Tuning a minibinder against an OB-fold protein

The target is an Ssb-like OB-fold protein, named for a family that binds single-stranded DNA. Its binding site spreads across strands bearing aromatic side chains and loops rich in lysine and arginine. All structures and binding outcomes here are computed, not measured.

Target sequence: MLSEVLSLAKINELKIGMRNVSLRAKIVELPEPRSVKTKLGYKTQVATATVEDESGKIKLTLWGKQMQKIGEGDTVEIRGGYLTEFRGELQLNVAREGEIKAIR

Starting binder, 90 residues: GGGEDLPLSKEELDKLLDIAEKEFEKEGIYIDSVYNAHANLAEENPHIFSARIVRGFLRRLRRRYGKRLNRMAPEYIIELFDDFVDENLQ

Modelled complex:
């Protein structure tokens, strides 16, 4: 039986290259989404939130529909998180098959 | 010319990326950031995502970056895709 239970990670345990991360954290900053416009004129919407648990804070990058139904001050659960580096900072992302949702 | 130059539907793009994901995983390469970059760009810019363009870009990413893709943010992938499309404008 592949009964591995995914436990919630703490922010201070997160390292570049980790995948399939489950996390619960509070959104302490969620600025207005910015339009990313490429030099060819293509557009997409992105927001870089800051989330916090008892162990620390991390940047959380949200794209398009991932931003729906969540807001600053919400406690969220993330399933299928993965860690990258952007401009020298550790960044949490939600994979396409993952989920982010508010749990109040 | 032909079907490979036509824009992919969202379902077709997802299928193509699913196939690529399985092939990349055989080499320990995870394309989560490619999924995020492509899904969001395709939603706003459907006309640039043909099978030829997407497959060509994936081939370039595999050859140039390999496992480094596992650490690369979607923002970098968007920049690389923009350059790729610019180079391969028909």
């Amino acid at each position: 039986m592949l009964s591995e239970v995914l436990s919630l990670a703490k922010i201070n345990e997160l390292k570049i290259g980790m995948r399939n991360v489950s996390l619960r954290a509070k959104i302490v900053e969620l600025p207005e989404p910015r339009s990313v416009k490429t030099k060819l004129g293509y557009k997409t919407q992105v927001a870089t939130a800051t989330v916090e648990d008892e162990s620390g804070k991390i940047k959380l990058t949200l794209w398009g529909k991932q931003m729906q139904k969540i807001g600053e001050g919400d406690t969220v659960e993330i399933r299928g998180g993965y860690l990258t580096e952007f401009r020298g900072e550790l960044q949490l992302n939600v994979a396409r098959e993952g989920e982010i949702k508010a749990i109040r | 010319g032909g079907g490979e130059d036509l824009p992919l539907s969202k379902e077709e793009l997802d299928k193509l990326l699913d196939i690529a994901e399985k092939e990349f995983e055989k080499e320990g390469i995870y394309i989560d950031s490619v999924y995020n970059a492509h899904a969001n760009l395709a939603e706003e810019n459907p006309h640039i995502f043909s099978a030829r363009i997407v497959r060509g870009f994936l081939r370039r990413l595999r050859r140039r970056y390999g496992k480094r893709l596992n650490r690369m943010a979607p923002e970098y992938i968007i920049e690389l895709f923009d350059d790729f499309v610019d180079e391969n404008l028909q």

The binder meets the target mainly through its second and fifth helices, which both reach the target's Trp63. The second also touches the target's Tyr82, while the fifth runs along the loop from Thr38 to Tyr42. Each mutant is compared with the incumbent, the best design so far, and every substitution is in the binder.

The first mutant is A73G/P74W, and its predicted binding is far weaker than the starting design's. The binder's Ala73 rests against the target's Phe86, and Pro74, at the head of the fifth helix, against Trp63. Glycine nearly loses its contact, while tryptophan keeps Trp63 and reaches the target's Val36 and Val46. The pose shifts, breaking the second helix's bonds to the target's Arg19 and Tyr82. Excess bulk is a plausible cause, though the glycine may contribute.

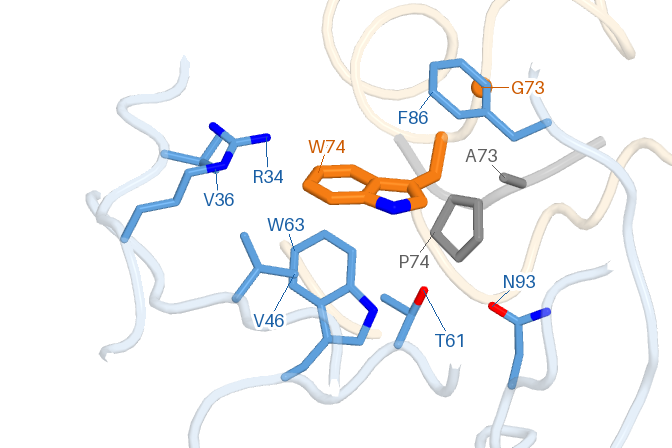
A73G/P74W near the target's Val36, Trp63 and Phe86, with old side chains gray, new ones orange and target residues blue. Each close-up shows one of several predicted models, with close polar atoms joined by dashes; the description keeps to bonds found in a majority of the models.

G2E/N40H is likely an improvement, and becomes the incumbent. Neither glycine nor glutamate at binder position 2 makes steady contact. In the second helix, histidine packs against the target's Trp63 as asparagine did, and the binder's Phe81 newly meets the target's Tyr42. A ring may suit tryptophan's flat face better than an amide, but neither substitution is tested alone.

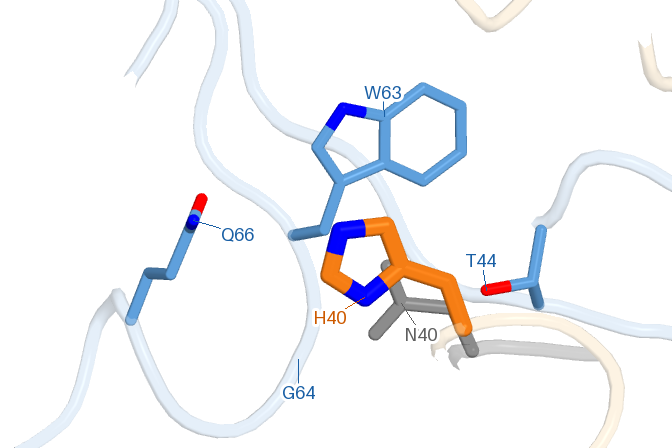
N40H beside the target's Thr44, Trp63 and Gly64.

Put simply, P74V is predicted to make the binder stick far less tightly. Valine still touches the target's Trp63, but the binder's Ser33 loses its hydrogen bonds to the target's Tyr82, and its Tyr76 leaves Phe86. Since even a modest side chain fares badly here, proline's rigid backbone may matter for positioning the helix.

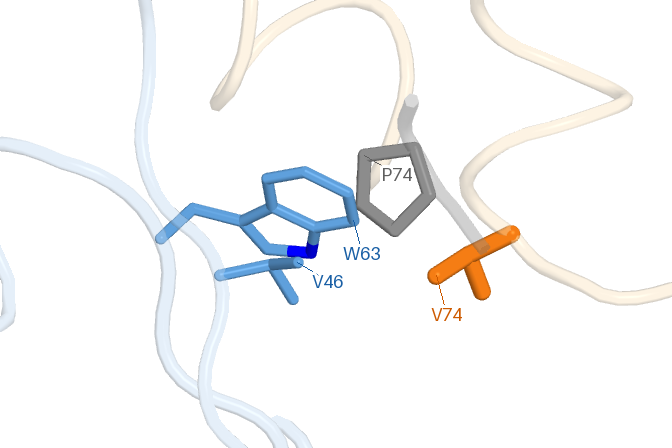
P74V near the target's Val46 and Trp63, with the old binder laid onto the new pose.

With D32L/P74L/L89I, engagement with the target likely fades sharply, and no reliable pose emerges. In the incumbent, Asp32 forms a salt bridge with the target's Arg19 and lies against Tyr82, while Leu89 only grazes the target's Leu40. Leucine cannot supply that charge pair, and Pro74 is gone again, so either loss could be responsible.

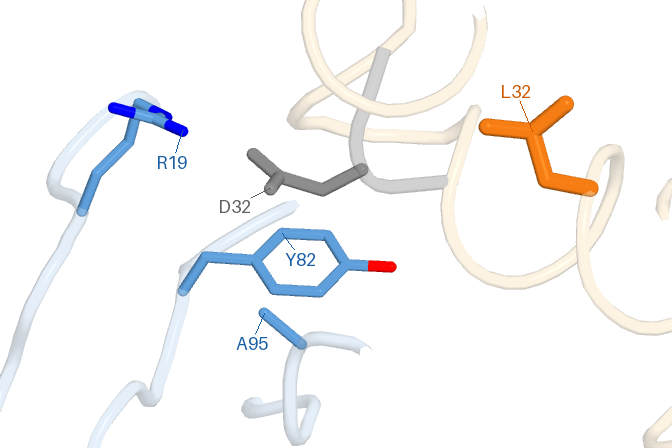
D32L near the target's Arg19 and Tyr82, with the mutant laid onto the earlier design's pose.

With Y35K, the modelled binder holds the target more firmly, and this mutant takes over. Tyr35, in the second helix, lay against the target's Arg96. Lysine keeps that packing and adds a salt bridge to the target's Glu97, while the binder's Asp14 pairs with Arg96. These charge pairs apparently outweigh the cost of putting lysine near arginine.

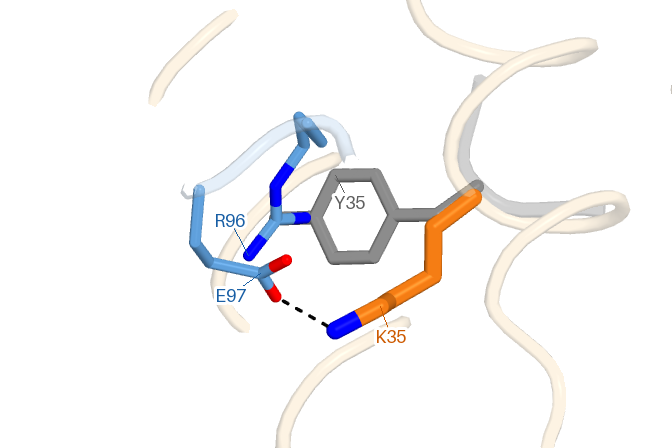
Y35K beside the target's Arg96 and Glu97.

If the binder takes N36T/E44F/Y76D, the complex is expected to form more readily, so all three are carried forward. At position 36, threonine keeps asparagine's hydrogen bond to the target's Tyr82, but trades contacts with Val94, Ala95 and Arg96 for packing on Trp63. At the end of the same helix, Glu44 touched the target's Thr44, whereas phenylalanine spreads over Lys43, Gln45 and Gly64.

In the fifth helix, Asp76 still meets the target's Phe86 but lacks tyrosine's hydrogen bond to the Arg87 backbone. The binder's His40 also gains a hydrogen bond to the target's Gln45 backbone. Better packing along the second helix is a reasonable explanation, though the credit cannot be divided.

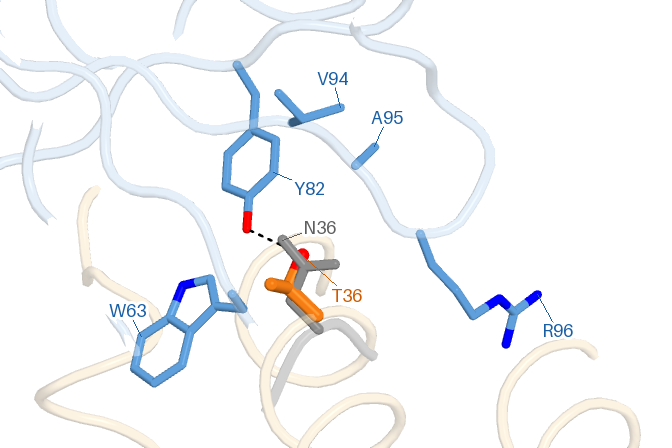
N36T among the target's Trp63, Tyr82 and Val94.

Next comes E75D, whose predicted binding is on par with the incumbent's, so it is not adopted. Like glutamate, aspartate in this fifth-helix position forms a salt bridge with the target's Arg34, hydrogen bonds to Gln91 and packs against Trp63 and Phe86. Either acid seems long enough.

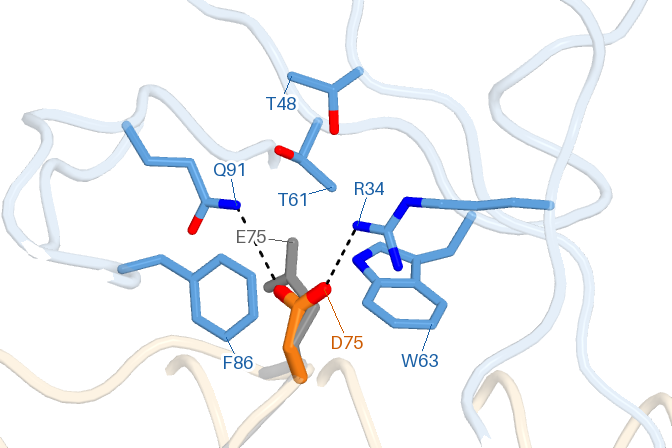
E75D among the target's Arg34, Trp63, Phe86 and Gln91.

S33K is likely a setback. The binder's Ser33 by now only brushes the target's Tyr82 and Thr84. Lysine packs against Tyr82, but the neighboring binder residue, Asp32, loses its backbone hydrogen bond to that tyrosine. A long side chain may disturb how the start of the second helix sits.

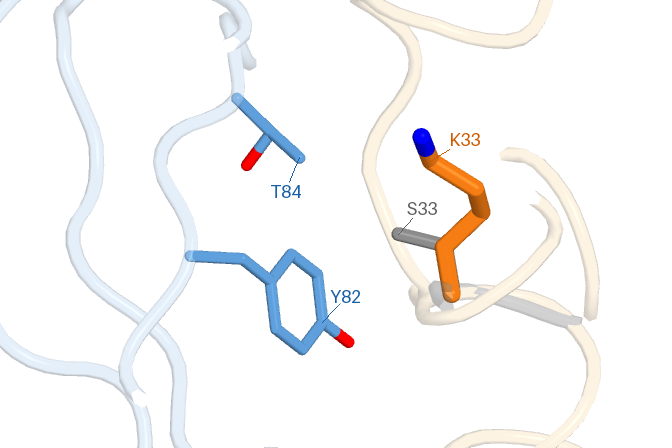
S33K beside the target's Tyr82 and Thr84.

L89E should leave the binder sticking much as before, and the incumbent stays. Leu89, near the binder's C terminus, hardly reaches the target's Leu40, and glutamate finds no steady partner. There seems little to gain or lose at this edge.

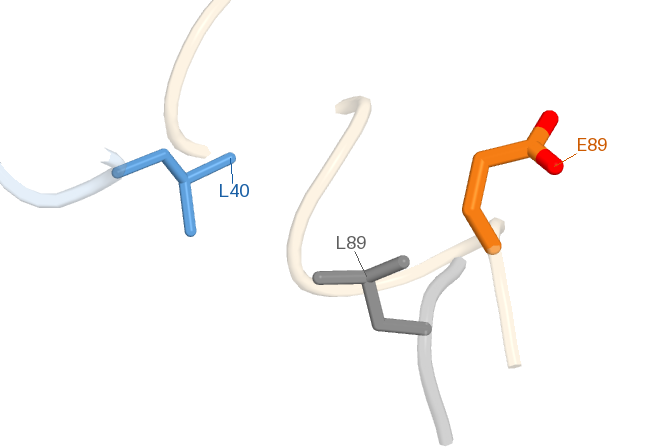
L89E near the target's Leu40.

With I78R, engagement likely drops steeply. Ile78, in the fifth helix, packs against the target's Val36 and Trp63. Arginine keeps Trp63 but exchanges Val36 for Thr44, and the binder loses its hydrogen bonds from Glu75 to the target's Gln91 and from Asp32 to Tyr82. A long, charged side chain probably fits poorly on this hydrophobic patch.

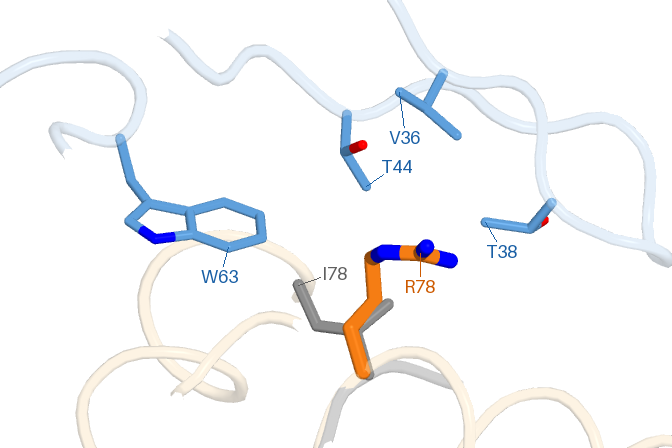
I78R among the target's Val36, Thr44 and Trp63.

With L17D, the modelled binder holds on about as firmly, and the incumbent is kept. Leucine and aspartate alike only skim the target's Arg96 from the first helix. The new negative charge forms no salt bridge, which may be why it brings no benefit.

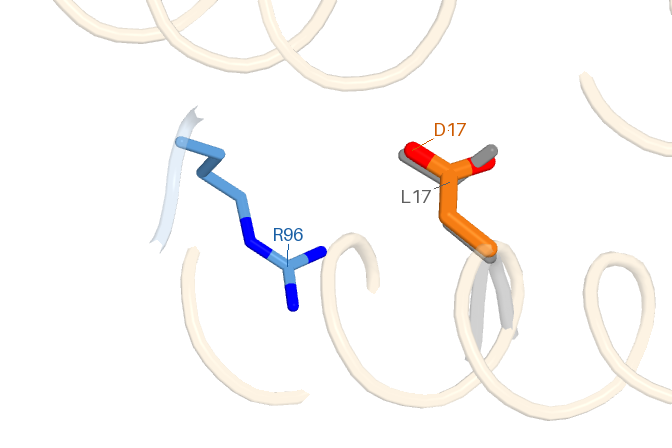
L17D near the target's Arg96.

If the binder takes E43W/F44S, the complex is expected to form less readily. Glu43 lay against the target's Lys65, but tryptophan makes no lasting contact. Serine barely reaches the target's Lys43, giving up the surface that phenylalanine covered, and the binder's His40 loses its hydrogen bond to the target's Gln45. The end of the second helix seems less well anchored, through either substitution or both.

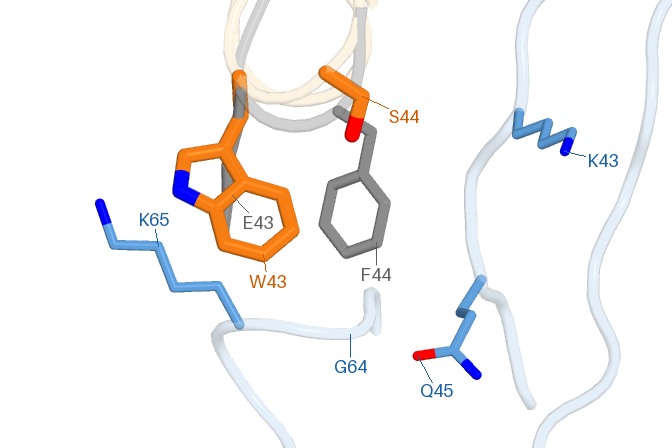
E43W/F44S near the target's Lys43, Gln45, Gly64 and Lys65.

For E21R/D32S/L41Q, predicted binding is far weaker than the incumbent's, with no trustworthy pose to inspect. Arginine at binder position 21 could in principle relieve a repulsion with the target's Glu97. However, serine removes the charge that paired with the target's Arg19, and glutamine replaces a leucine that packed on Tyr42. Their separate effects are unknown.

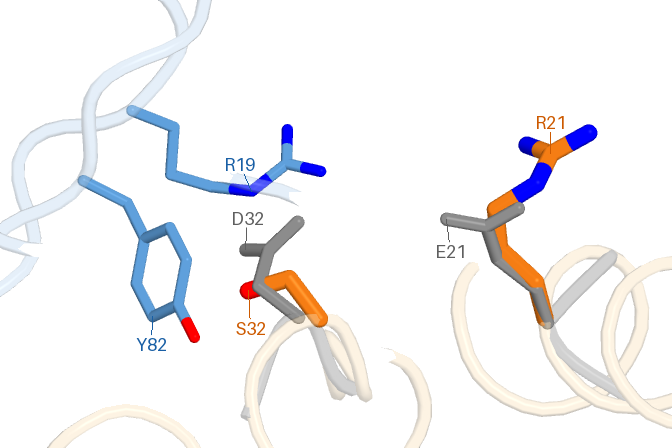
E21R/D32S, with the target's Arg19 and Tyr82 drawn and the mutant laid onto the earlier design's pose.

D32Q/E43K is likely a major setback. Glutamine still lies against the target's Tyr82, but loses both the backbone hydrogen bond to it and the salt bridge to Arg19. Lysine at binder position 43 has no steady contact where glutamate met the target's Lys65, perhaps because like charges repel. Every mutant lacking Asp32 fares far worse, which suggests its charge matters, although each carries other substitutions.

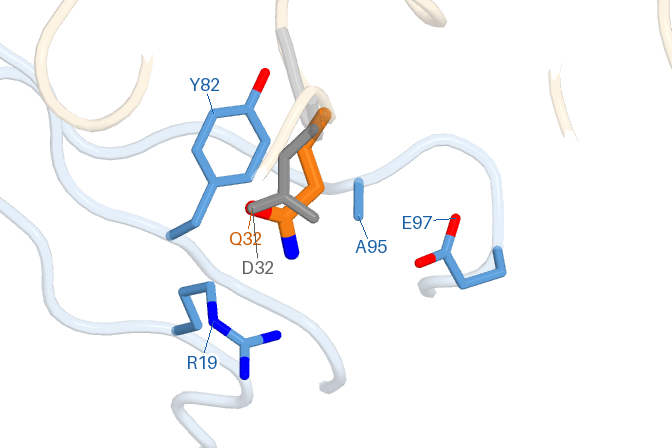
D32Q near the target's Arg19 and Tyr82.

D82V is predicted to leave the binder sticking about as well, and is set aside. Asp82, in the fifth helix, packs against the target's Thr38, Lys39, Leu40 and Tyr42, and hydrogen bonds to the backbone of Lys39 and Leu40. Valine keeps the packing without those bonds, so hydrophobic contact may compensate for them.

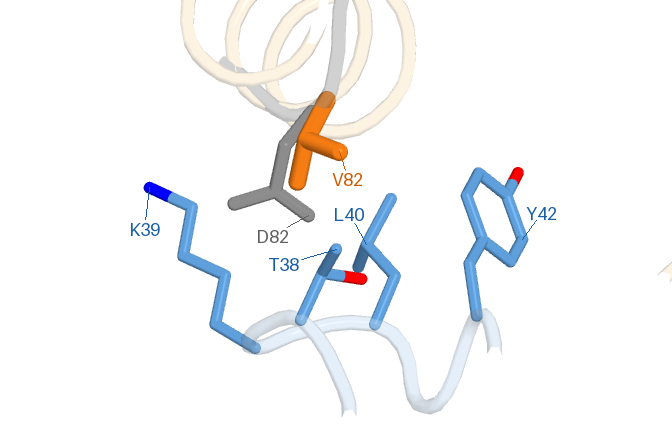
D82V against the target's Thr38, Lys39, Leu40 and Tyr42.

With V85A, engagement likely remains steady, and the incumbent stands. The binder's Val85 packs against the target's Leu40, while alanine only just touches Leu40 and Tyr42. That packing evidently contributes little in the model.

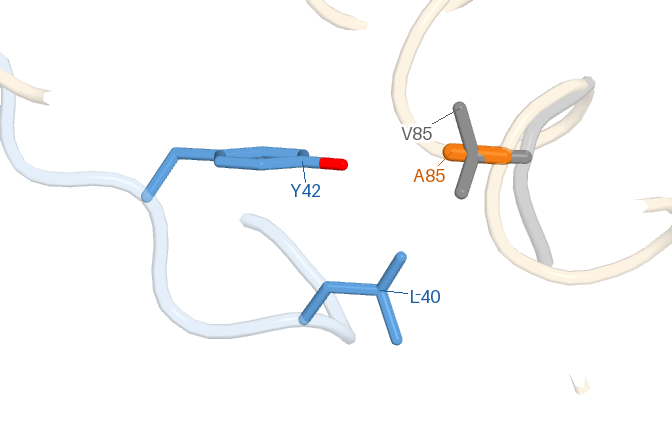
V85A near the target's Leu40 and Tyr42.

The best design overall carries G2E/Y35K/N36T/N40H/E44F/Y76D. Its predicted binding is far better than the starting design's, and its interface is modelled with confidence.

Final binder: GEGEDLPLSKEELDKLLDIAEKEFEKEGIYIDSVKTAHAHLAEFNPHIFSARIVRGFLRRLRRRYGKRLNRMAPEDIIELFDDFVDENLQ

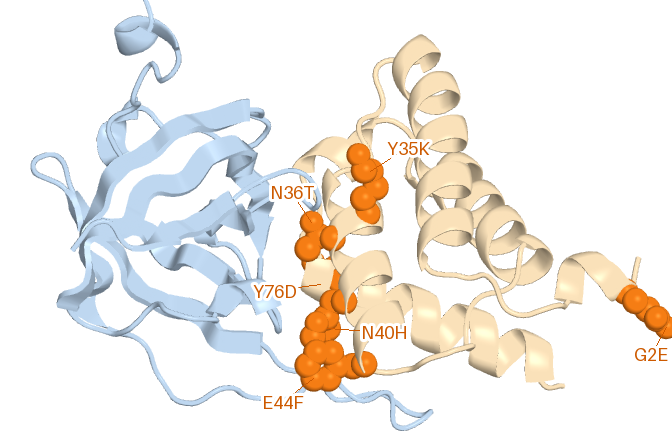
The final complex, with the target pale blue, the binder pale orange and side chains that differ from the start as orange spheres.

The predictions favor a binder that surrounds the target's Trp63 with well-fitted side chains, particularly proline at binder position 74 and the hydrophobic isoleucine at 78. Thr36 and His40 complete that cluster, and Phe44 covers the target's nearby Lys43, Gln45 and Gly64, though these three arrived alongside other substitutions. Around this core, the predictions favor complementary charges: lysine at 35 for the target's Glu97, probably aspartate at 32 for Arg19, and either acid at 75 for Arg34.

They disfavor replacing the binder's Pro74, putting arginine at 78 or lysine at 33, and combinations that remove Asp32 or Glu43, including one that also shrinks Phe44. Binder positions 17, 82, 85 and 89 tolerate the substitutions tried, without predicted gain.